Designing a minibinder against a DUF35 domain-containing protein

The target is a DUF35 domain-containing protein from Alphaproteobacteria. Its binding site is a face of beta strands bordered by loops, met here by a helical binder of 88 residues.

Target sequence: MAESSAAMREFAGRIRRGGFDLQRCAECGALLWPPRDACASCWSERLLWAPVSAAGTAIAATALHAPLDAFFRAHAPWRIGSVRLDEGPVVYAHFSRDVVEGGAVRMEARIDFAGRAVLIALAPDGGRLEDDGDLADLISQGGGNNERS

Starting binder: MEEFEKLLEMLQNMDEDNLKEDLEKLRDKAMKLIEKYMNVNPEAAKMVMKYSIQILFMLPELYYMTGDEKVLEVANEIMDFLEKKRQQ

Predicted structure:
């Protein structure tokens, strides 16, 4: 789970290498989110990282109006929601403004400004993540660090 | 619904003095509300989901601020319970 720094570090490392990988339980086959030390269904510790399809459906969309973090307070209301991935699991993500409840999404996993691994949902036909100003700020490292020359 | 709003308010006001006890109270109250309202009708289920998602996003913020692993344990317990009840 996220209480295991090893699992979260591995997830973040896979994100930095451009992967969209989740843990799959070798005993029961469940795909798991967030990173864990043991399967939530069968308690097996045999969890294997596997690439998964980034396609899914936005199930619920809402917003944080009074978040705890200063970054999110400055950008409130902050769009968030749940996505059912085509491969089965429900995950929670930051939503681009083009995502609609019930609509198809394409997921990205990114490292945010605080070094956290986060999931982001985008409309399949929409622009890039960086075209959404709030999401661009989320993954910004300040001082133009997100720009590549 | 006012009961969920009180949970959001409780979460906003947590400090480190009684964090583990407050998190257990939050978990228990959230689970009771999910159990009470998730399978009443489609509108109630939608409201439960939207409030629960807010809680599940605020808990990682709290983890970042405090470093306490109990926060993530509570988040996972709520998330697993929500998924269990959504499938009923």
């Amino acid at each position: 789970m996220a209480e295991s720094s090893a699992a979260m570090r591995e997830f973040a490392g896979r994100i930095r290498r451009g992967g969209f990988d989740l843990q799959r339980c070798a005993e029961c086959g469940a795909l798991l989110w967030p990173p864990r030390d043991a399967c939530a269904s069968c308690w097996s510790e045999r969890l294997l990282w596997a690439p998964v399809s980034a396609a899914g459906t936005a199930i619920a969309a809402t917003a944080l109006h009074a978040p705890l973090d200063a970054f999110f307070r400055a950008h409130a209301p902050w769009r968030i929601g749940s996505v059912r991935l085509d491969e089965g699991p429900v995950v929670y993500a930051h939503f681009s403004r083009d995502v609609v409840e019930g609509g198809a999404v394409r997921m990205e996993a990114r490292i945010d400004f605080a070094g956290r691994a986060v999931l982001i949902a985008l409309a399949p036909d929409g622009g890039r993540l960086e075209d959404d100003g709030d999401l661009a700020d989320l993954i910004s490292q300040g001082g133009g660090n997100n720009e590549r020359s | 619904m006012e009961e969920f709003e009180k949970l959001l308010e409780m979460l906003q006001n947590m400090d480190e003095d009684n964090l583990k006890e407050d998190l257990e109270k939050l978990r228990d109250k959230a689970m009771k509300l999910i159990e009470k309202y998730m399978n009443v009708n489609p509108e109630a289920a939608k409201m439960v989901m939207k409030y629960s998602i807010q809680i599940l996003f605020m808990l990682p913020e709290l983890y970042y601020m405090t470093g306490d692993e109990k926060v993530l344990e509570v988040a996972n317990e709520i998330m697993d319970f929500l998924e269990k009840k959504r499938q009923q």

All structures and binding effects here are computed predictions; none comes from laboratory measurement. Each trial makes several replacements in the parent, the best design so far, which is initially the starting binder.

Binder Leu56, in helix 3, rests against target Tyr92, while Asp80, in helix 4, forms a salt bridge with target Arg36. What would you expect Leu56 to Arg and Asp80 to Glu to do to binding? The prediction is that they weaken it greatly. No reliable placement emerges, perhaps because arginine brings charge into a hydrophobic contact.

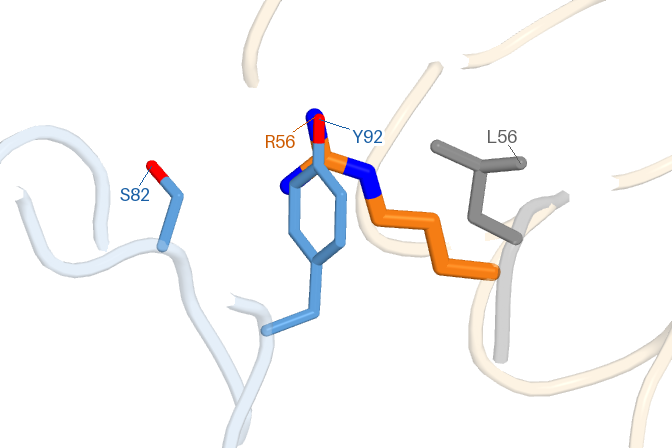
Leu56 to Arg, overlaid on the parent's pose near target Ser82 and Tyr92, with the old side chain gray, the new one orange and target residues blue. Only one of the repeated predictions is pictured each time, with dashes for its possible hydrogen bonds; the discussion ignores those that don't recur across predictions.

Binder Glu61, in helix 3, hydrogen-bonds to the backbone of target Leu68 and Asp69. Would Glu61 to Trp, with Leu56 to Lys beside target Tyr92, bind better or worse than the parent? Far worse, by prediction, with no dependable pose. Tryptophan cannot accept backbone hydrogen bonds as a carboxylate can, though the lysine may also hurt.

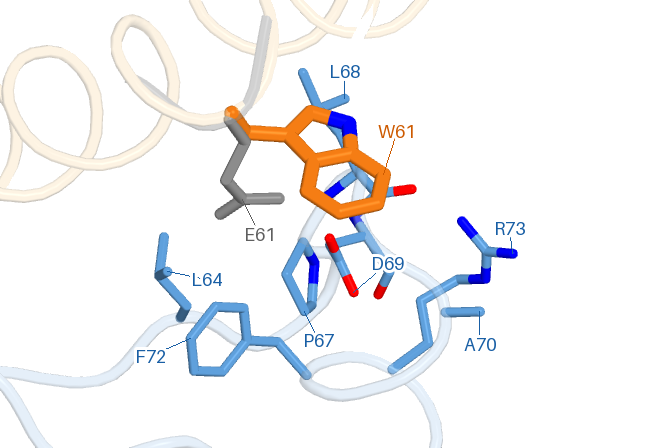
Glu61 to Trp, overlaid on the parent's pose near target Pro67, Leu68 and Asp69.

In helix 1, binder Leu11 grazes target Leu68; in helix 4, Arg86 lies near the like-charged target Arg84. Do Leu11 to Gln and Arg86 to Lys make a tighter or looser binder? Much looser in the model, which cannot place it confidently. These marginal contacts do not explain the loss.

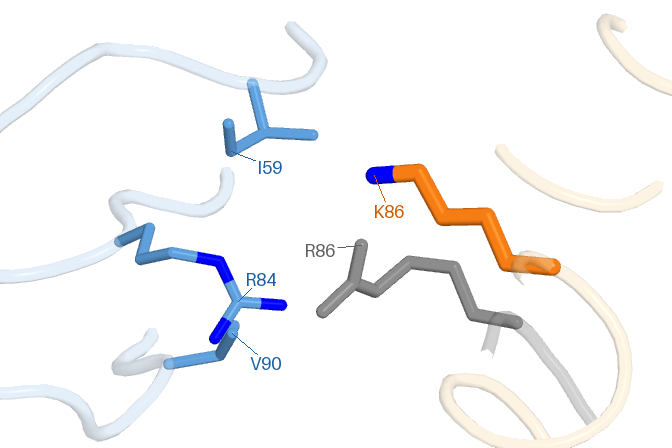
Arg86 to Lys, near target Ile59, Arg84 and Val90.

Binder Lys50, in helix 3, touches target Thr62, hydrogen-bonds to the Ala61 backbone and pairs with Glu101. What should Lys50 to Phe do, alongside Asp80 to Glu at target Arg36? Predicted binding weakens sharply, and the pose is uncertain. Phenylalanine cannot form a salt bridge, and the longer glutamate may fit less well.

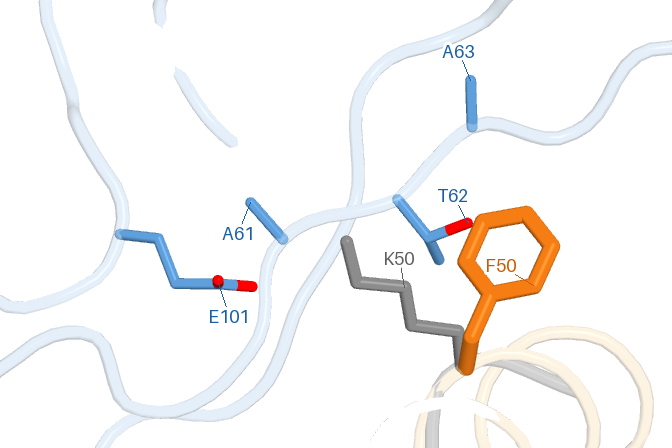
Lys50 to Phe, overlaid on the parent's pose near target Thr62 and Glu101.

Binder Lys6, in helix 1, has no lasting target contact, and Met49, in helix 3, brushes target Ala60 and Ser82. Would Lys6 to Glu and Met49 to Asp bind better or worse? Far better, the model predicts, and this becomes the parent. Glu6 stays clear, and Asp49 only skims target Ile59 and Ala60. Elsewhere, binder Lys46, Glu61 and Leu62 gain contacts with target Glu101, Pro67 and Leu68 respectively, while Gln12 loses Leu68. The benefit may be indirect, through altered charge or helix seating.

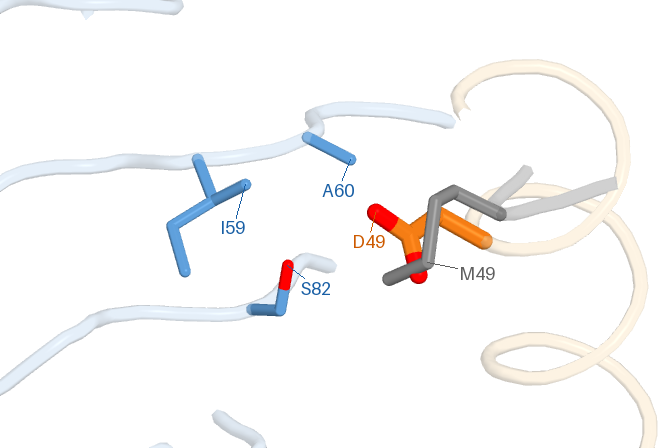
Met49 to Asp, near target Ile59, Ala60 and Ser82.

Binder Glu61 now lies along target Pro67 to Asp69, and Glu83, in helix 4, grazes target Val90. Is the variant with Glu61 to Arg and Glu83 to Ala tighter or looser? It is computed to be much looser. Ala83 makes no steady contact. Arg61 touches target Phe72 and forms a salt bridge with Asp69, but that apparently cannot make up for the lost backbone hydrogen bonds and other contacts.

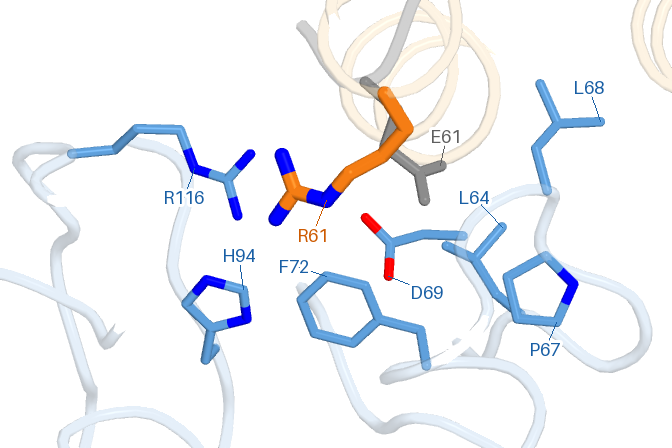
Glu61 to Arg, near target Leu68, Asp69 and Phe72.

Binder Gln54, in helix 3, meets target Leu64. What would Gln54 to Met do, together with Leu56 to Met at target Tyr92, Glu61 to Asn at the loop and Glu83 to Tyr near Val90? Modelled binding weakens greatly, without a trustworthy pose. The shorter, neutral asparagine may miss the loop backbone, but no single replacement can be blamed.

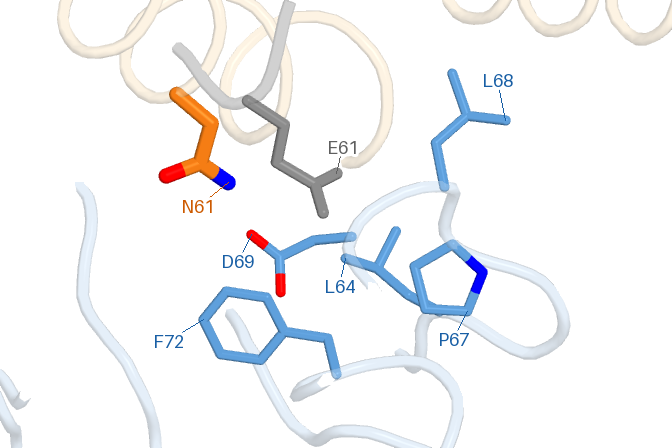
Glu61 to Asn, near target Pro67, Leu68 and Asp69.

In helix 3, binder Ile53 nestles among target Ala60, Thr62, Ile80, Gly81, Ser82 and Tyr92, and Tyr64 touches target Arg116. Leu82, in helix 4, brushes target Tyr92. Would Ile53 to Gly, Tyr64 to Phe and Leu82 to Trp, plus Lys50 to Tyr at target Glu101, bind better or worse? Far worse is the prediction, with no settled pose. Glycine probably leaves a cavity and loosens the helix.

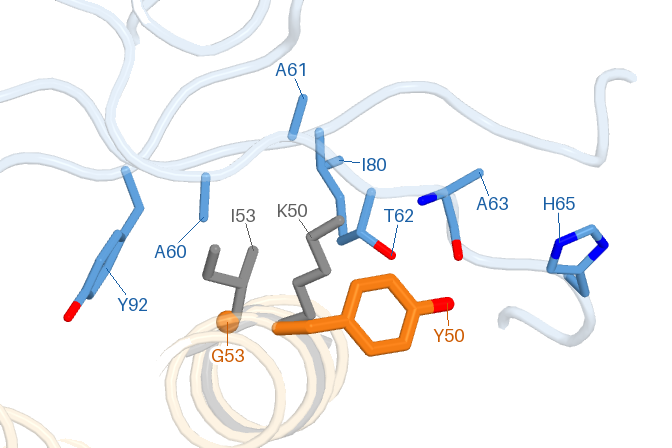
Ile53 to Gly and Lys50 to Tyr, overlaid on the parent's pose near target Thr62, Ile80 and Tyr92.

Binder Leu62, in helix 3, contacts target Leu68, and Met79, in helix 4, spans target Trp33, Pro34 and Tyr92. Do Leu62 to Tyr and Met79 to Leu tighten or loosen binding? They loosen it in the model. Tyr62 keeps its partner, but Leu79 misses Trp33, plausibly because branched leucine lacks methionine's reach. Neighboring binder residues also lose target Ala60, Pro67 and Leu68 contacts.

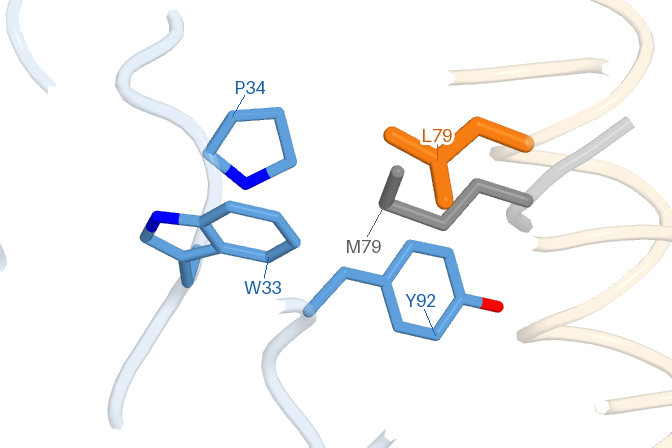
Met79 to Leu, near target Trp33, Pro34 and Tyr92.

Binder Met58, in helix 3, covers target Leu64 and Leu68. What would you expect from Met58 to Glu, with Leu56 to Val and Leu82 to Ala by target Tyr92 and Tyr64 to Phe by Arg116? Much weaker binding is predicted. Val56 keeps Tyr92, while Phe64 and Ala82 make only faint contacts. Glu58 retains Leu64 but loses Leu68, as do binder Leu62 and Met65, suggesting that charge suits this greasy patch poorly.

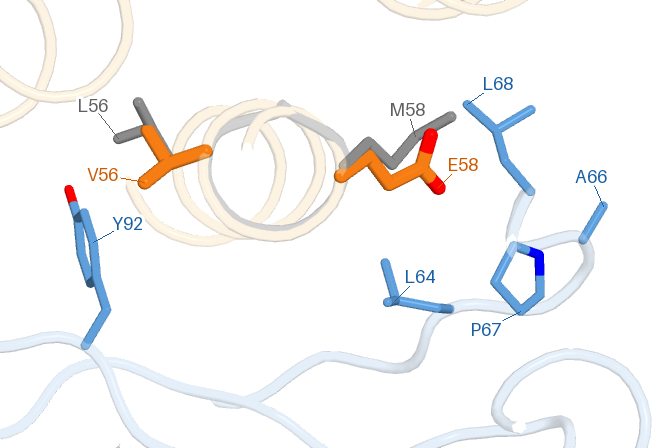
Met58 to Glu and Leu56 to Val, near target Leu64, Leu68 and Tyr92.

Binder Lys46, in helix 3, forms a salt bridge with target Glu101, and Gln54 touches target Leu64. Would Lys46 to Leu and Gln54 to Lys bind better or worse? Better, by prediction, and both carry forward. Leu46 lies against target Ala60 and Glu101, and Lys54 against Thr62 and Leu64, although binder Ile53 loses Thr62. Added nonpolar contact may outweigh the lost bridge, since Lys50 still pairs with Glu101.

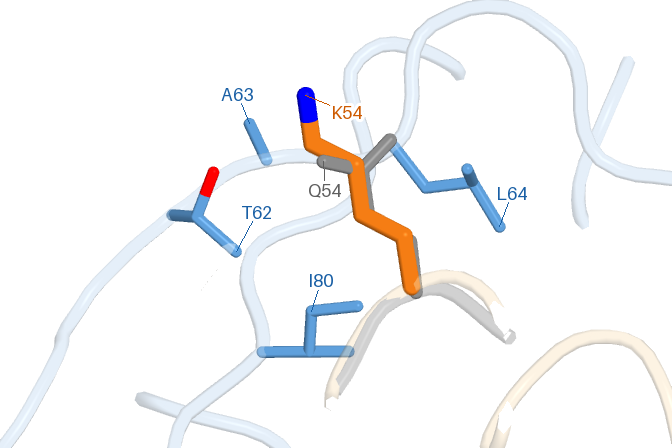
Gln54 to Lys, near target Thr62 and Leu64.

Binder Leu72, in helix 4, has no steady partner. Is binding tighter or looser with Leu72 to Ile, plus Lys50 to Thr at target Glu101, Glu61 to Ile at the loop and Met79 to Val at Trp33? Far looser, as computed, with no clear pose. Two charged anchors go, and all four new residues are beta-branched, which helices tend to dislike.

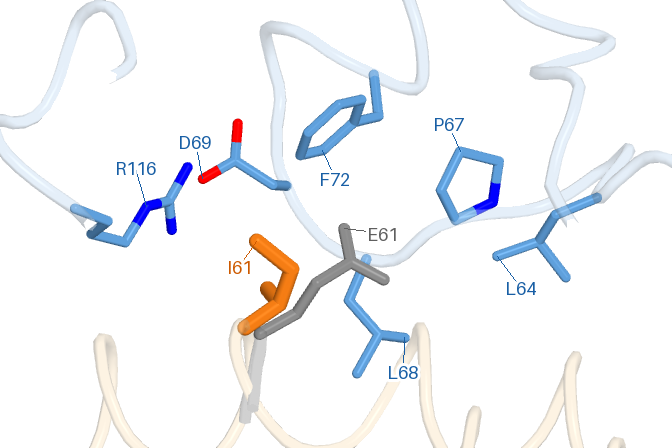
Glu61 to Ile, overlaid on the parent's pose near target Leu68 and Asp69.

What should Lys50 to Tyr, at target Thr62 and Glu101, do when paired only with Leu82 to Ala at the edge of target Tyr92? Predicted binding falls steeply, and the placement is unreliable. Losing the salt bridge is a likely cause, though the alanine may contribute.

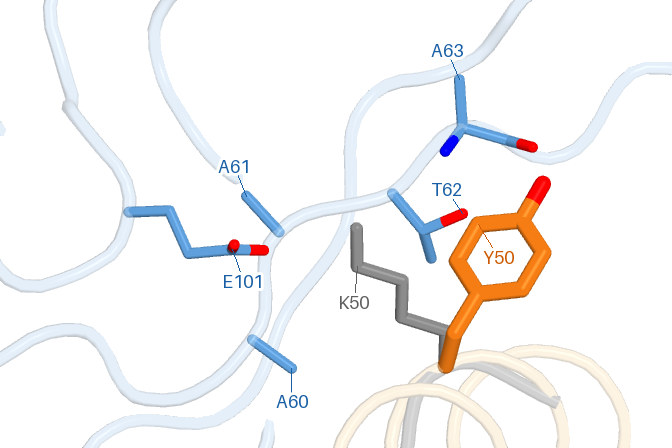
Lys50 to Tyr, overlaid on the parent's pose near target Thr62 and Glu101.

Binder Ala75, in helix 4, makes no regular target contact. Would Ala75 to Pro, with Leu56 to Glu at target Tyr92, bind better or worse? Far worse in the model. Glu56 still touches Tyr92 and Pro75 stays clear, but binder Glu61 loses target Pro67 and Met65 loses Leu68. Proline may distort the helix, and glutamate may be costly to bury.

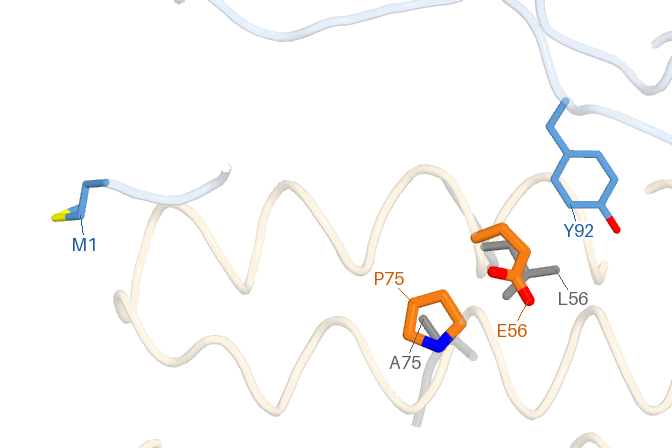
Leu56 to Glu and Ala75 to Pro, near target Met1 and Tyr92.

Binder Ile53 sits on the target's strands around Ile80, and Arg86 touches target Val90 near Arg84. Do Ile53 to Lys and Arg86 to Leu give a tighter or looser binder? A much looser one is predicted. The pose changes, and neither new residue holds a contact. The largely nonpolar seat of Ile53 probably cannot accommodate a charge.

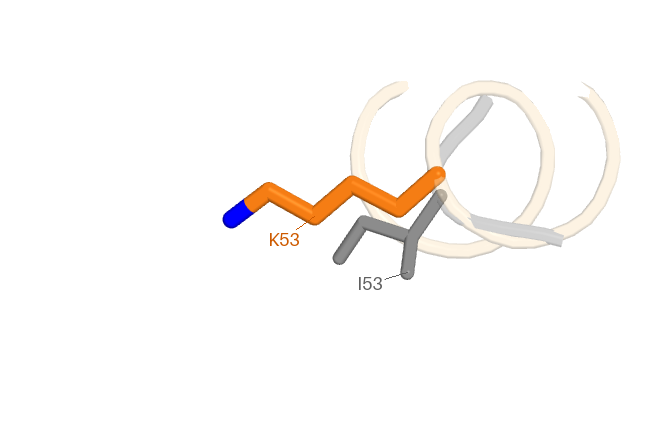
Ile53 to Lys, with the parent laid onto the variant's pose and no target residue near enough to draw.

What would you expect of Leu56 to Ile, at target Tyr92, and Leu62 to Trp, which now only skims target Leu68? The computation weakens binding greatly. Ile56 keeps Tyr92, Trp62 leans on Leu68, and binder Tyr63 gains a hydrogen bond to the target Glu3 backbone, yet Glu61 loses Pro67. These contacts hardly explain so large a drop.

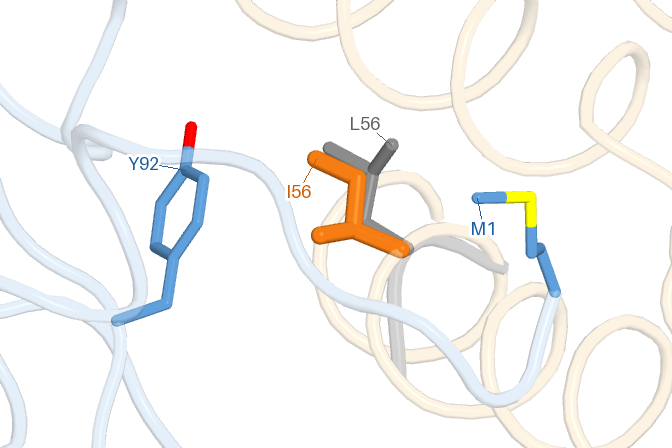
Leu56 to Ile, near target Met1 and Tyr92.

Binder Lys20, in helix 2, and Pro60 and Thr66, in helix 3, lack steady partners, while Leu82 grazes target Tyr92. Would Lys20 to Glu, Pro60 to Glu, Thr66 to Val and Leu82 to His bind better or worse? Better, the model predicts, making this the parent. His82 hydrogen-bonds to Tyr92, Glu60 brushes target Met1, and binder Leu72 gains contact with Met1. Glu20 and Val66 stay clear. The new bond may help, as may removing a helical proline, but neither is tested alone.

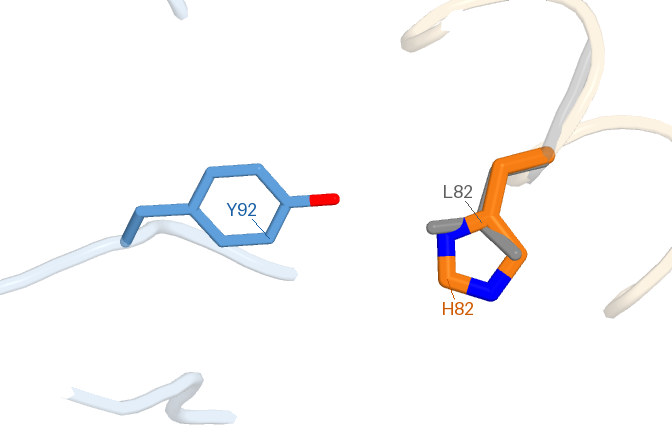
Leu82 to His, beside target Tyr92.

With binder Glu60 near target Met1 and Glu61 holding the loop backbone, do Glu60 to Asp and Glu61 to Lys tighten or loosen binding? They are predicted to loosen it. Asp60 loses its contact, and Lys61 trades the loop for target Phe72, close to Arg116. Lost hydrogen bonds and repulsion between positive charges are plausible reasons.

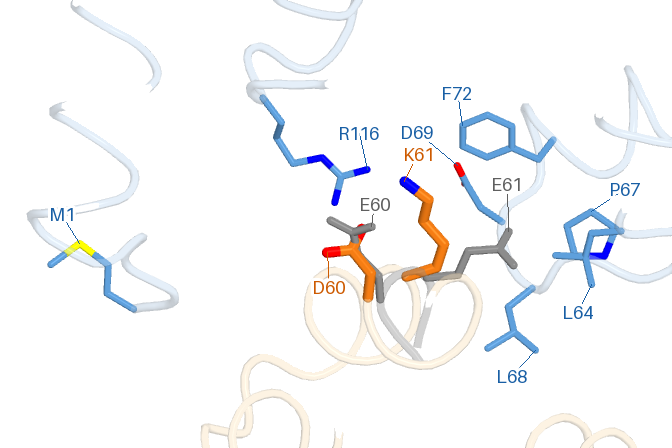
Glu61 to Lys and Glu60 to Asp, near target Met1, Asp69, Phe72 and Arg116.

The best design carries Glu6, Glu20, Leu46, Asp49, Lys54, Glu60, Val66 and His82. It is predicted to bind far better than the start, with a confidently modelled interface.

Final binder: MEEFEELLEMLQNMDEDNLEEDLEKLRDKAMKLIEKYMNVNPEAALMVDKYSIKILFMLEELYYMVGDEKVLEVANEIMDFHEKKRQQ

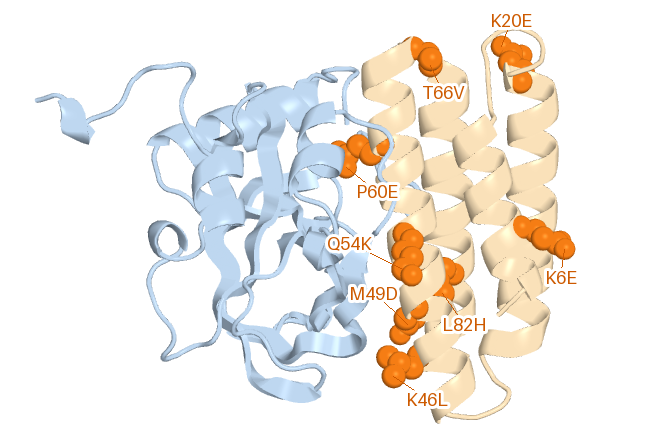
The final complex, with the target pale blue, the binder pale orange and side chains that differ from the start as orange spheres.

The predictions favor a hydrophobic core along binder helix 3: Ile53 and Leu56 against target Tyr92, Phe57 against target Trp78, Ile80 and His94, and Met58 over target Leu64 and Leu68. From helix 4, a long, flexible Met79 reaches target Trp33 and Pro34. Around this core they favor matched polar groups: binder Glu61 for the backbone of target Leu68 and Asp69, Lys50 for target Glu101, Asp80 for target Arg36 and His82 for target Tyr92. Binder Leu46 and Lys54 appear to extend the packing at the edge.

They disfavor charge at binder positions 53, 56 and 58, aromatics at 62, glycine or proline introduced into the contacting helices, and giving up Lys50 or Glu61. Even conservative replacements of Leu56 appear only in variants predicted to bind far worse. Because every trial combines replacements, each single-position preference remains an inference.